Editing a minibinder against bacterial phosphoglycolate phosphatase

The target is a bacterial phosphoglycolate phosphatase, an enzyme that removes the phosphate from 2-phosphoglycolate. The site is a mostly helical surface, where a hydrophobic patch lies among charged side chains.

Target sequence: MIEVVLWDNDGLLIDSEAVFFDLTRQVFAGAGYDLSAHYWGIEYLGKARRTREVAEEFGMASRLIDEVIELRDQRFFEALQRPLPLRPGVRDTLDSLRGKVRHGLVTGSPRDKVDLMHHHSGLEGYFDVIVTCDDVTQTKPHPEPYRKAMERFGLDPARCLAVEDSERGLASAHAAGISCIVVPNPLTRIQQFKDAYAVEEEVSGVMKYLG

Starting minibinder, 65 residues: MTISEQIEELRAEKVEVFKRFSFLDSRIKEDGGPTEEQEKERKRLKAADKYLRSLIKELQKIKNQ

Structure prediction before any mutation:
């Protein structure tokens, strides 16, 4: 019996990856380079290449790369001062599961970023345990973030269900022995979801697996 | 100053700490790792954020009761 759902954040609950991509695309365009969603989904989100590496592949000079990254980061920080959109069905799904399962968050983002995003998007108080990159030495796809979450709940993998949007997050949950539902977003839809327990169109699809 | 205004001030301070952290952390990531001084500053900013988060939580408890 599943007792806990372990949720990713970026690109699953909050559509932060779409915002970050769009801002990156805009600064690349301003520098004369056309960054596609397809390329970004594979190289940045899938392979975890740094923005610098992506820009180098386009032939940007080092000084220009510094400028576009700084501008993108400034604009993203400004975007974080406002509510970022929730992915479809997120609030309703979390509310529907209240009292039926406990909720944990397992994110590669730092805690202060999560706090800010959840404050503005109305997700404060939904999660009994929050594991961020600040809590681990090795990030996704390493299993440590999910192992840390299970440790804090005091549960084994058989009582947990993970929900992710990407193959990197899926790999992390799978390596921790946790069944993982993947809910891709437009940037990650092109990835391979080997070993996913299931792939769903929306977060609400998770309810099919909780009895 | 009301409890709500105190919380708002702490949230604004937390945002300023996050601003400094986010630019530092992005620089560290994009440059392939921190210098010793950058790591020390990153740790200081994380500690400040943790402290501010605990103060806000405590004030929220008081406000709700």
């Amino acid at each position: 019996m599943i007792e806990v759902v372990l949720w990713d954040n970026d690109g699953l609950l909050i559509d932060s990856e779409a915002v970050f991509f769009d801002l990156t695309r805009q600064v690349f365009a301003g520098a004369g380079y056309d960054l596609s969603a397809h390329y970004w989904g594979i190289e940045y989100l899938g392979k975890a290449r740094r923005t610098r590496e992506v820009a180098e592949e386009f032939g940007m000079a080092s000084r220009l790369i510094d400028e576009v990254i700084e501008l993108r980061d400034q604009r993203f920080f400004e975007a974080l001062q406002r509510p970022l959109p929730l992915r479809p069905g997120v609030r309703d799904t979390l509310d529907s599961l209240r009292g039926k399962v406990r909720h944990g968050l397992v994110t590669g983002s730092p805690r202060d970023k999560v706090d800010l995003m959840h404050h503005h998007s109305g997700l404060e108080g939904y999660f009994d345990v929050i594991v961020t990159c600040d809590d681990v030495t090795q990030t996704k796809p390493h299993p440590e973030p999910y192992r840390k979450a299970m440790e804090r709940f005091g549960l084994d993998p058989a009582r947990c269900l993970a929900v992710e949007d990407s193959e990197r997050g899926l790999a992390s949950a799978h390596a921790a022995g946790i069944s993982c539902i993947v809910v891709p977003n437009p940037l990650t839809r092109i990835q391979q979801f080997k070993d996913a327990y299931a792939v769903e169109e929306e977060v609400s699809g998770v309810m099919k697996y909780l009895g | 100053m009301t409890i709500s205004e105190q919380i708002e001030e702490l949230r604004a301070e937390k945002v300023e700490v996050f601003k400094r952290f986010s630019f530092l952390d992005s620089r560290i990531k994009e440059d392939g790792g921190p210098t010793e001084e950058q790591e020390k500053e990153r740790k200081r900013l994380k500690a400040a954020d943790k402290y501010l988060r605990s103060l806000i939580k405590e004030l929220q408890k008081i406000k709700n009761q």

The target's F77, L80 and L116 form the patch, with acidic D112 and D115 nearby and basic R50 and R52 in another part of the site. The binder makes most of its contacts through helix 1, while helix 2 adds charged ones. Every structure and binding effect here is computed rather than measured. Each mutant is built on, and compared with, the best design so far, called the reference.

1. What do S26M and G32D do together? In helix 1, S26 hydrogen-bonds to the target's D73, while loop residue G32 grazes the target's R50. Result: The mutant underperforms badly in silico and is set aside. No reliable bound arrangement emerges. Methionine cannot replace serine's hydrogen bond, and aspartate may restrict a loop that needs glycine's flexibility, but either edit could be responsible.

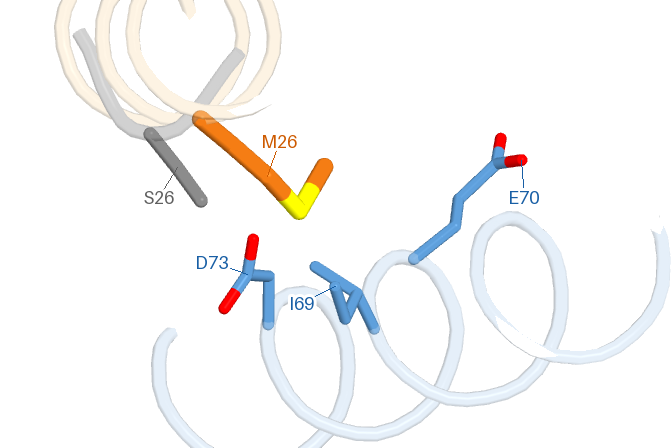
S26M is overlaid on the reference pose near target I69, E70 and D73, with the old side chain gray, the new one orange and target residues blue. Throughout, dashed lines are the polar contacts of just the one model drawn; only those that persist from model to model count as bonds in the text.

2. How does helix 2 take K46R and R53Y? K46 forms a salt bridge with the target's D134. R53 forms another with target D115 while lying against the like-charged R111. Result: The pair is predicted to weaken binding greatly, so the reference stands. The binder cannot be placed with confidence. Since K46R keeps its charge, losing the charge at 53 is the likelier cause, though the edits are not tested separately.

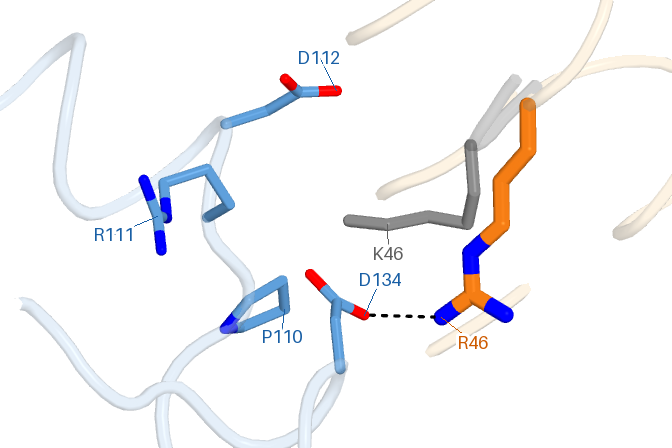
K46R is shown with target P110, R111, D112 and D134.

3. What happens with K29E and K50R? K29, in helix 1, hydrogen-bonds to the target's Y44, and the binder's K50, in helix 2, has no lasting contact with the target. Result: Predicted binding is essentially unchanged, and neither edit is kept. E29 rests against the target's R50, while the binder's new arginine still finds no steady partner. One contact at position 29 may simply substitute for another.

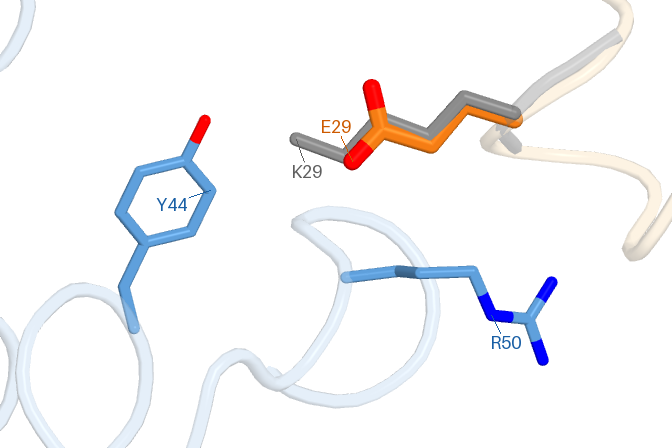
K29E appears beside target Y44 and R50.

4. What comes of V15T and F18Y in helix 1? V15 only brushes the target's F77, Q81 and L116, whereas F18 nestles among target F77, L80, D112, K113 and L116. Result: This mutant outperforms the reference in silico and replaces it. T15 now packs against the residues valine skimmed, and Y18 keeps all of phenylalanine's neighbors. Elsewhere, binder R27 gains a salt bridge to target D66 while nearing the like-charged R52, and binder F23 leaves target F77. Hydroxyl-bearing side chains may suit a hydrophobic patch with a polar rim, but neither edit can be credited alone.

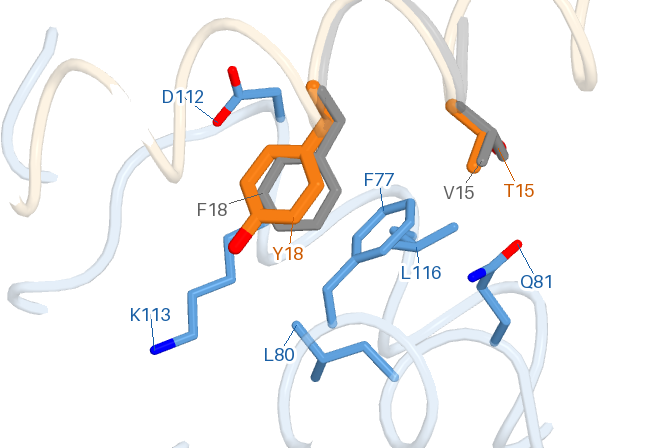
V15T and F18Y are shown among target F77, L80, Q81, D112, K113 and L116.

5. How do K19E and R53M fare? K19, in helix 1, lies against the target's F77, and R53, in helix 2, pairs with target D115 beside R111. Result: The mutant is predicted to bind far more weakly and is dropped. Its placement is uncertain, so any explanation is tentative. Methionine, like tyrosine earlier, cannot form the D115 salt bridge, and both edits make the binder more negative against a site rich in acids.

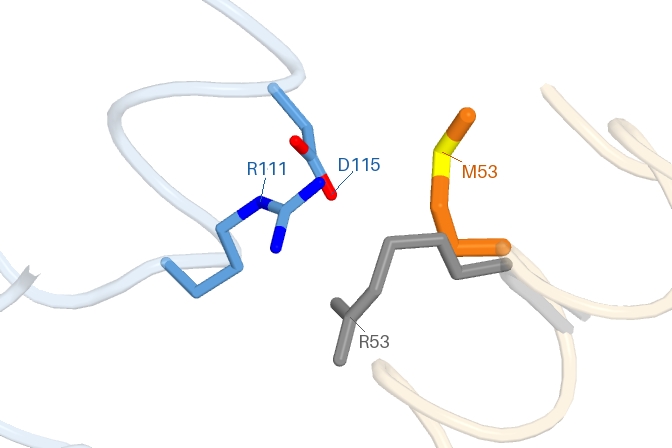
R53M is overlaid on the reference pose beside target R111 and D115.

6. What is the effect of R11K and E30Q, both in helix 1? R11 packs against and hydrogen-bonds to the target's H119, and forms a salt bridge with E124. E30 makes backbone-mediated hydrogen bonds with target R50 and R52 and touches T51 and I69. Result: In silico, the mutant underperforms by a wide margin and is discarded. There is no dependable model of the complex. Both edits look conservative, but lysine has less reach than arginine, and glutamine gives up a negative charge beside the target's arginines. Either loss might matter.

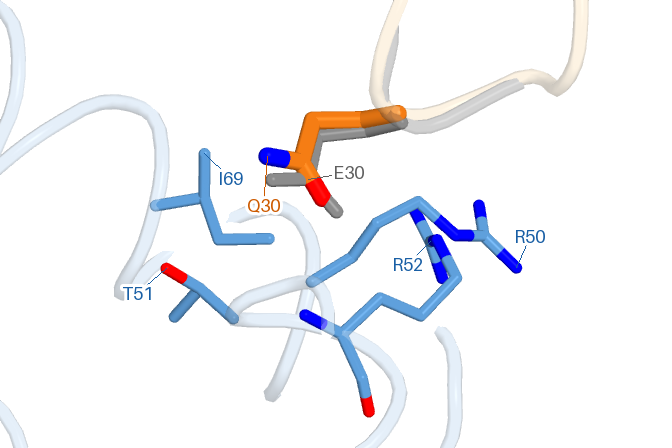
E30Q is superimposed on the reference pose with target R50, T51, R52 and I69.

7. Where do S26N and E30F lead? These helix 1 edits replace the serine bonded to the target's D73 and the glutamate that engages target R50, T51, R52 and I69. Result: They are predicted to weaken binding sharply and are not kept. The binder adopts a different pose, with N26 touching target F76 and hydrogen-bonding to K113, and F30 against target D10, S16, E17, F20 and F76. The shift suggests that one or both original residues help position the helix.

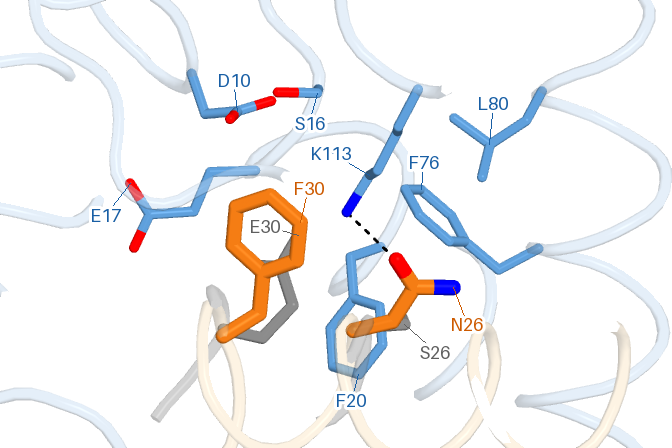
S26N and E30F are shown with the old binder laid onto the mutant's pose, near target D10, S16, E17, F20, F76, L80 and K113.

8. What does K14F do alone? K14, in helix 1, lies against the target's D115 and forms a salt bridge with it. Result: This design is predicted to bind much more weakly, so K14 stays. No trustworthy pose is found. A plausible cause is that phenylalanine removes a positive charge from an acidic part of the interface.

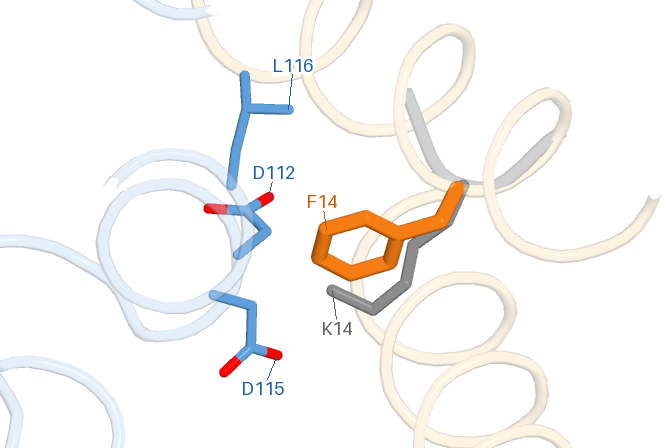
K14F is overlaid on the reference pose near target D112, D115 and L116.

9. How does K29R compare? In the current reference, this helix 1 lysine rests against the target's R50. Result: The edit is predicted to strengthen binding and joins T15 and Y18 in a new reference. R29 makes only glancing contact with target R50, while binder R27 loses both its salt bridge to target D66 and its closeness to R52. These contacts do not clearly explain the gain.

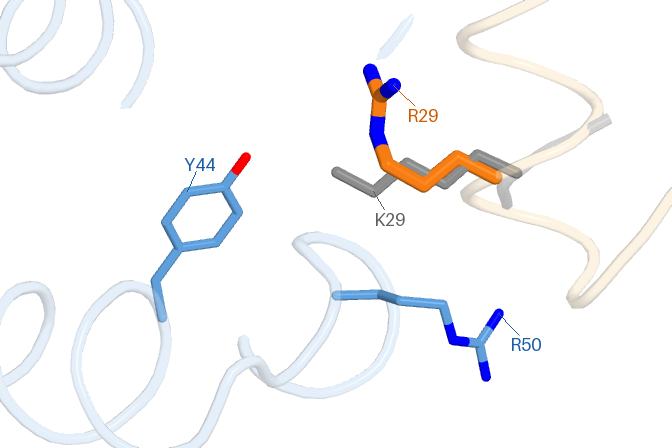
K29R is drawn with target Y44 and R50.

10. What if K14F comes with D49N? K14 pairs with the target's D115. D49, in helix 2, touches target D112, holding its negative charge close to both D112 and D115. Result: The mutant performs about level with the reference in silico and is not adopted. F14 packs against both target aspartates, N49 hydrogen-bonds to D112, and binder R53 gains a salt bridge to D112. The binder's T15 and F21 lose contact with target L116 and D112, respectively. Removing the repulsive acid may make K14's charge less necessary.

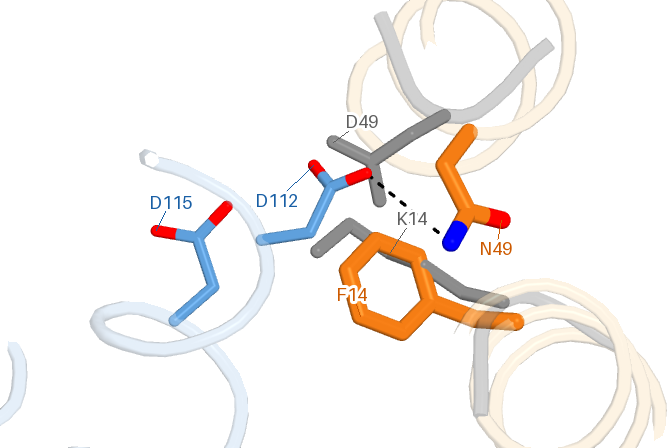
K14F and D49N appear with target D112 and D115.

11. Does K19R change anything? K19, in helix 1, leans on the ring of the target's F77. Result: Predicted binding stays about the same, and the reference keeps its lysine. R19 makes the same contact, which suggests that either long, positive side chain can serve here.

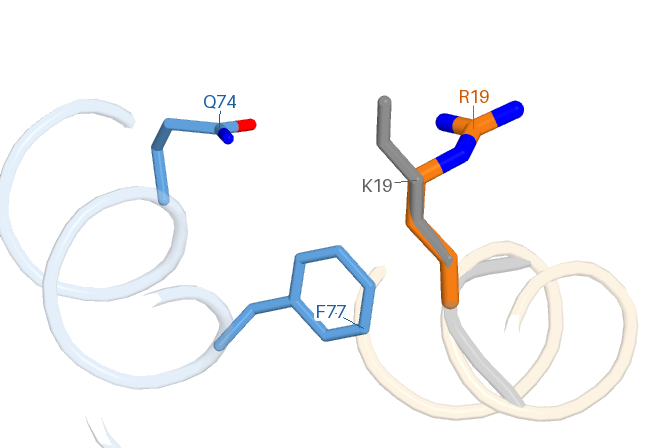
K19R is shown beside target Q74 and F77.

12. How does K14F alone behave in the reference carrying R29? It again replaces the helix 1 lysine paired with target D115, leaving binder D49 in place. Result: The mutant underperforms heavily in silico and is rejected. F14 makes no persistent target contact, binder R11 loses its packing with target H119 and its bridge to E124, and T15 loses target Q81. New contacts from binder R27 and R53 evidently do not compensate. Mutant 10 differs only by D49N, so that edit offsets the predicted cost of K14F, probably by easing repulsion among the acids.

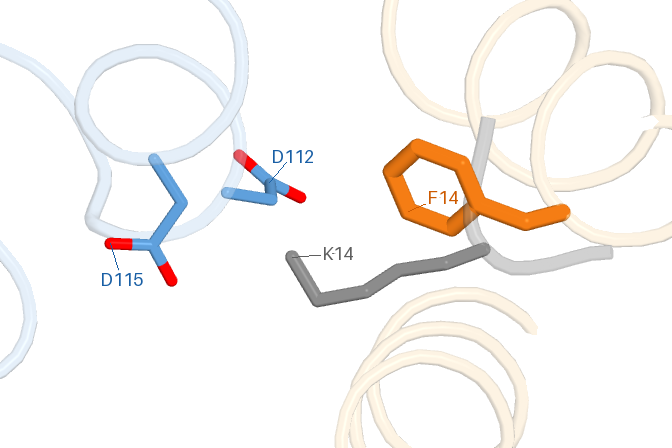
K14F is drawn beside target D112 and D115.

13. What follows from combining K19R and F21W in helix 1? K19 contacts the target's F77, and F21 sits against target P110 and D112. Result: The combination is predicted to bind more weakly and is not carried forward. R19 still meets F77, but W21 retains only P110. Farther along, binder E30 loses a backbone hydrogen bond to target R52, and D31 loses its salt bridge to that arginine. Since K19R alone is neutral, suspicion falls on the bulkier tryptophan.

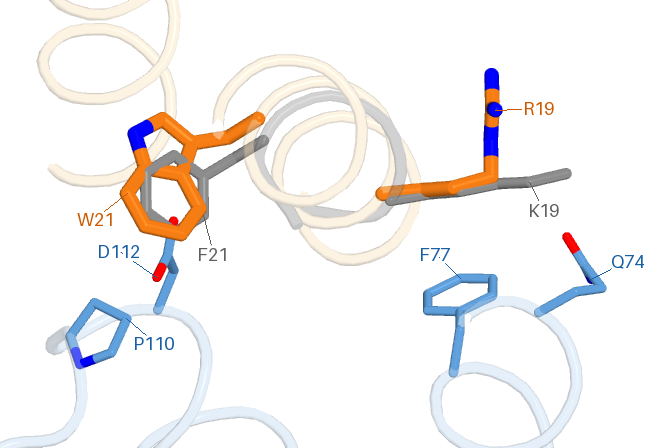
K19R and F21W are shown with target Q74, F77, P110 and D112.

14. And what does F21W do by itself? Only the helix 1 ring that meets the target's P110 and D112 changes. Result: The edit is predicted to weaken binding severely, and F21 remains. Tryptophan again keeps P110 and loses D112, suggesting that the larger ring fits this surface poorly. The contacts do not explain why the penalty is milder alongside K19R.

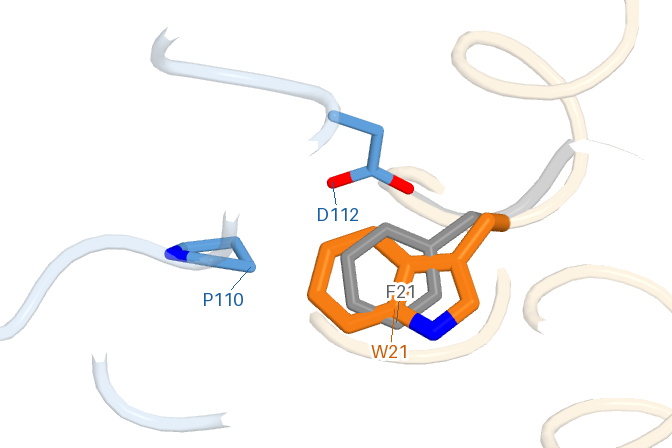
F21W appears next to target P110 and D112.

15. What does the charge reversal R29E bring? R29, in helix 1, just skims the target's R50. Result: The mutant underperforms in silico, leaving the reference unchanged. E29 packs against target R50 and makes a backbone hydrogen bond to it. However, binder E30 trades its packing with target T51 and a backbone hydrogen bond to R52 for packing with R52, and binder D31 loses its R52 salt bridge. The disturbance to these neighbors may outweigh the local gain.

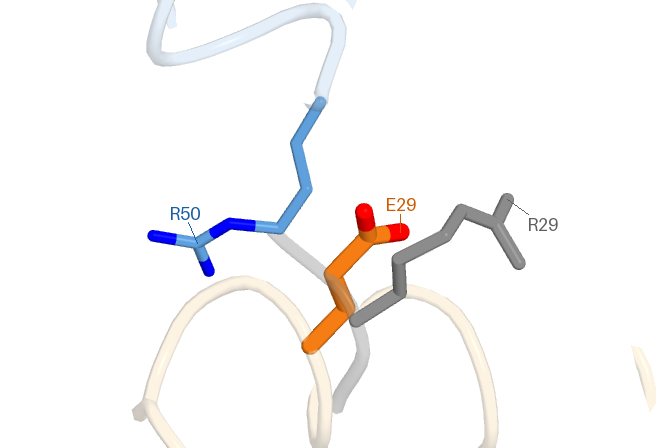
R29E is shown with target R50.

16. How does R29M fare? It puts a long, uncharged side chain in place of the helix 1 arginine that brushes the target's R50. Result: The mutant is predicted to bind more weakly, so R29 is retained. M29 touches R50 just as lightly, leaving the difference unexplained. Charge alone seems insufficient, since lysine and glutamate perform similarly in the comparison for mutant 3.

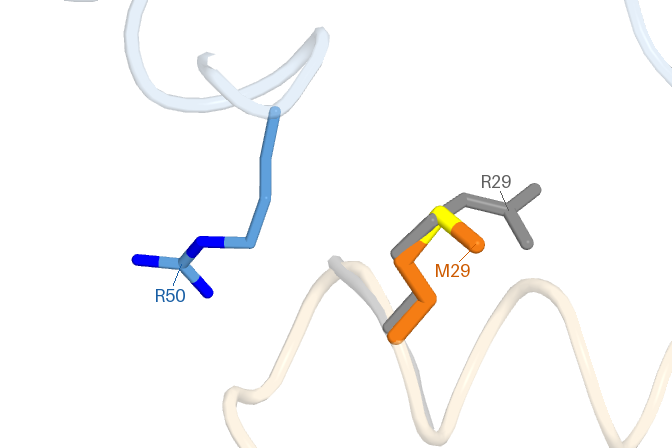
R29M is drawn beside target R50.

The best design overall is mutant 9, which carries V15T, F18Y and K29R. It is predicted to bind far more tightly than the starting design, and its interface is modelled with confidence.

Final sequence: MTISEQIEELRAEKTEVYKRFSFLDSRIREDGGPTEEQEKERKRLKAADKYLRSLIKELQKIKNQ

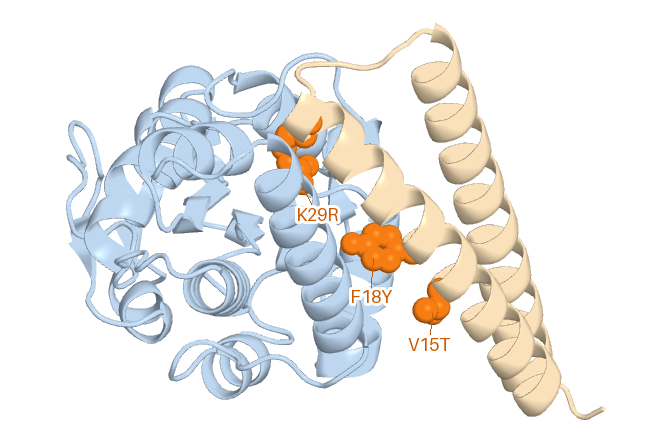
The whole final complex shows the target in pale blue and the binder in pale orange, with the V15T, F18Y and K29R side chains as orange spheres.

So what does this target want from a binder? On the hydrophobic patch around its F77, L80 and L116, the predictions favor the binder's T15 and Y18 as a pair, combining packing with some polarity. They prefer phenylalanine to tryptophan at binder position 21, accept lysine or arginine at 19, and favor arginine at 29 over lysine, glutamate or methionine, for reasons the contacts leave open.

Opposite the target's D112 and D115, the predictions favor positive side chains at binder positions 14 and 53. K14F is tolerated only when D49N also removes a nearby acid. They also favor keeping the binder's polar anchors: R11 at target H119 and E124, S26 at target D73, and acidic E30 and D31 around target R52. The evidence for positions 11, 26, 30 and 53 comes from paired edits, and that for D31 from contacts alone. Within those limits, the changes to avoid are swapping these anchors for hydrophobic side chains, enlarging the ring at 21, and leaving acids facing acids without enough positive charge nearby.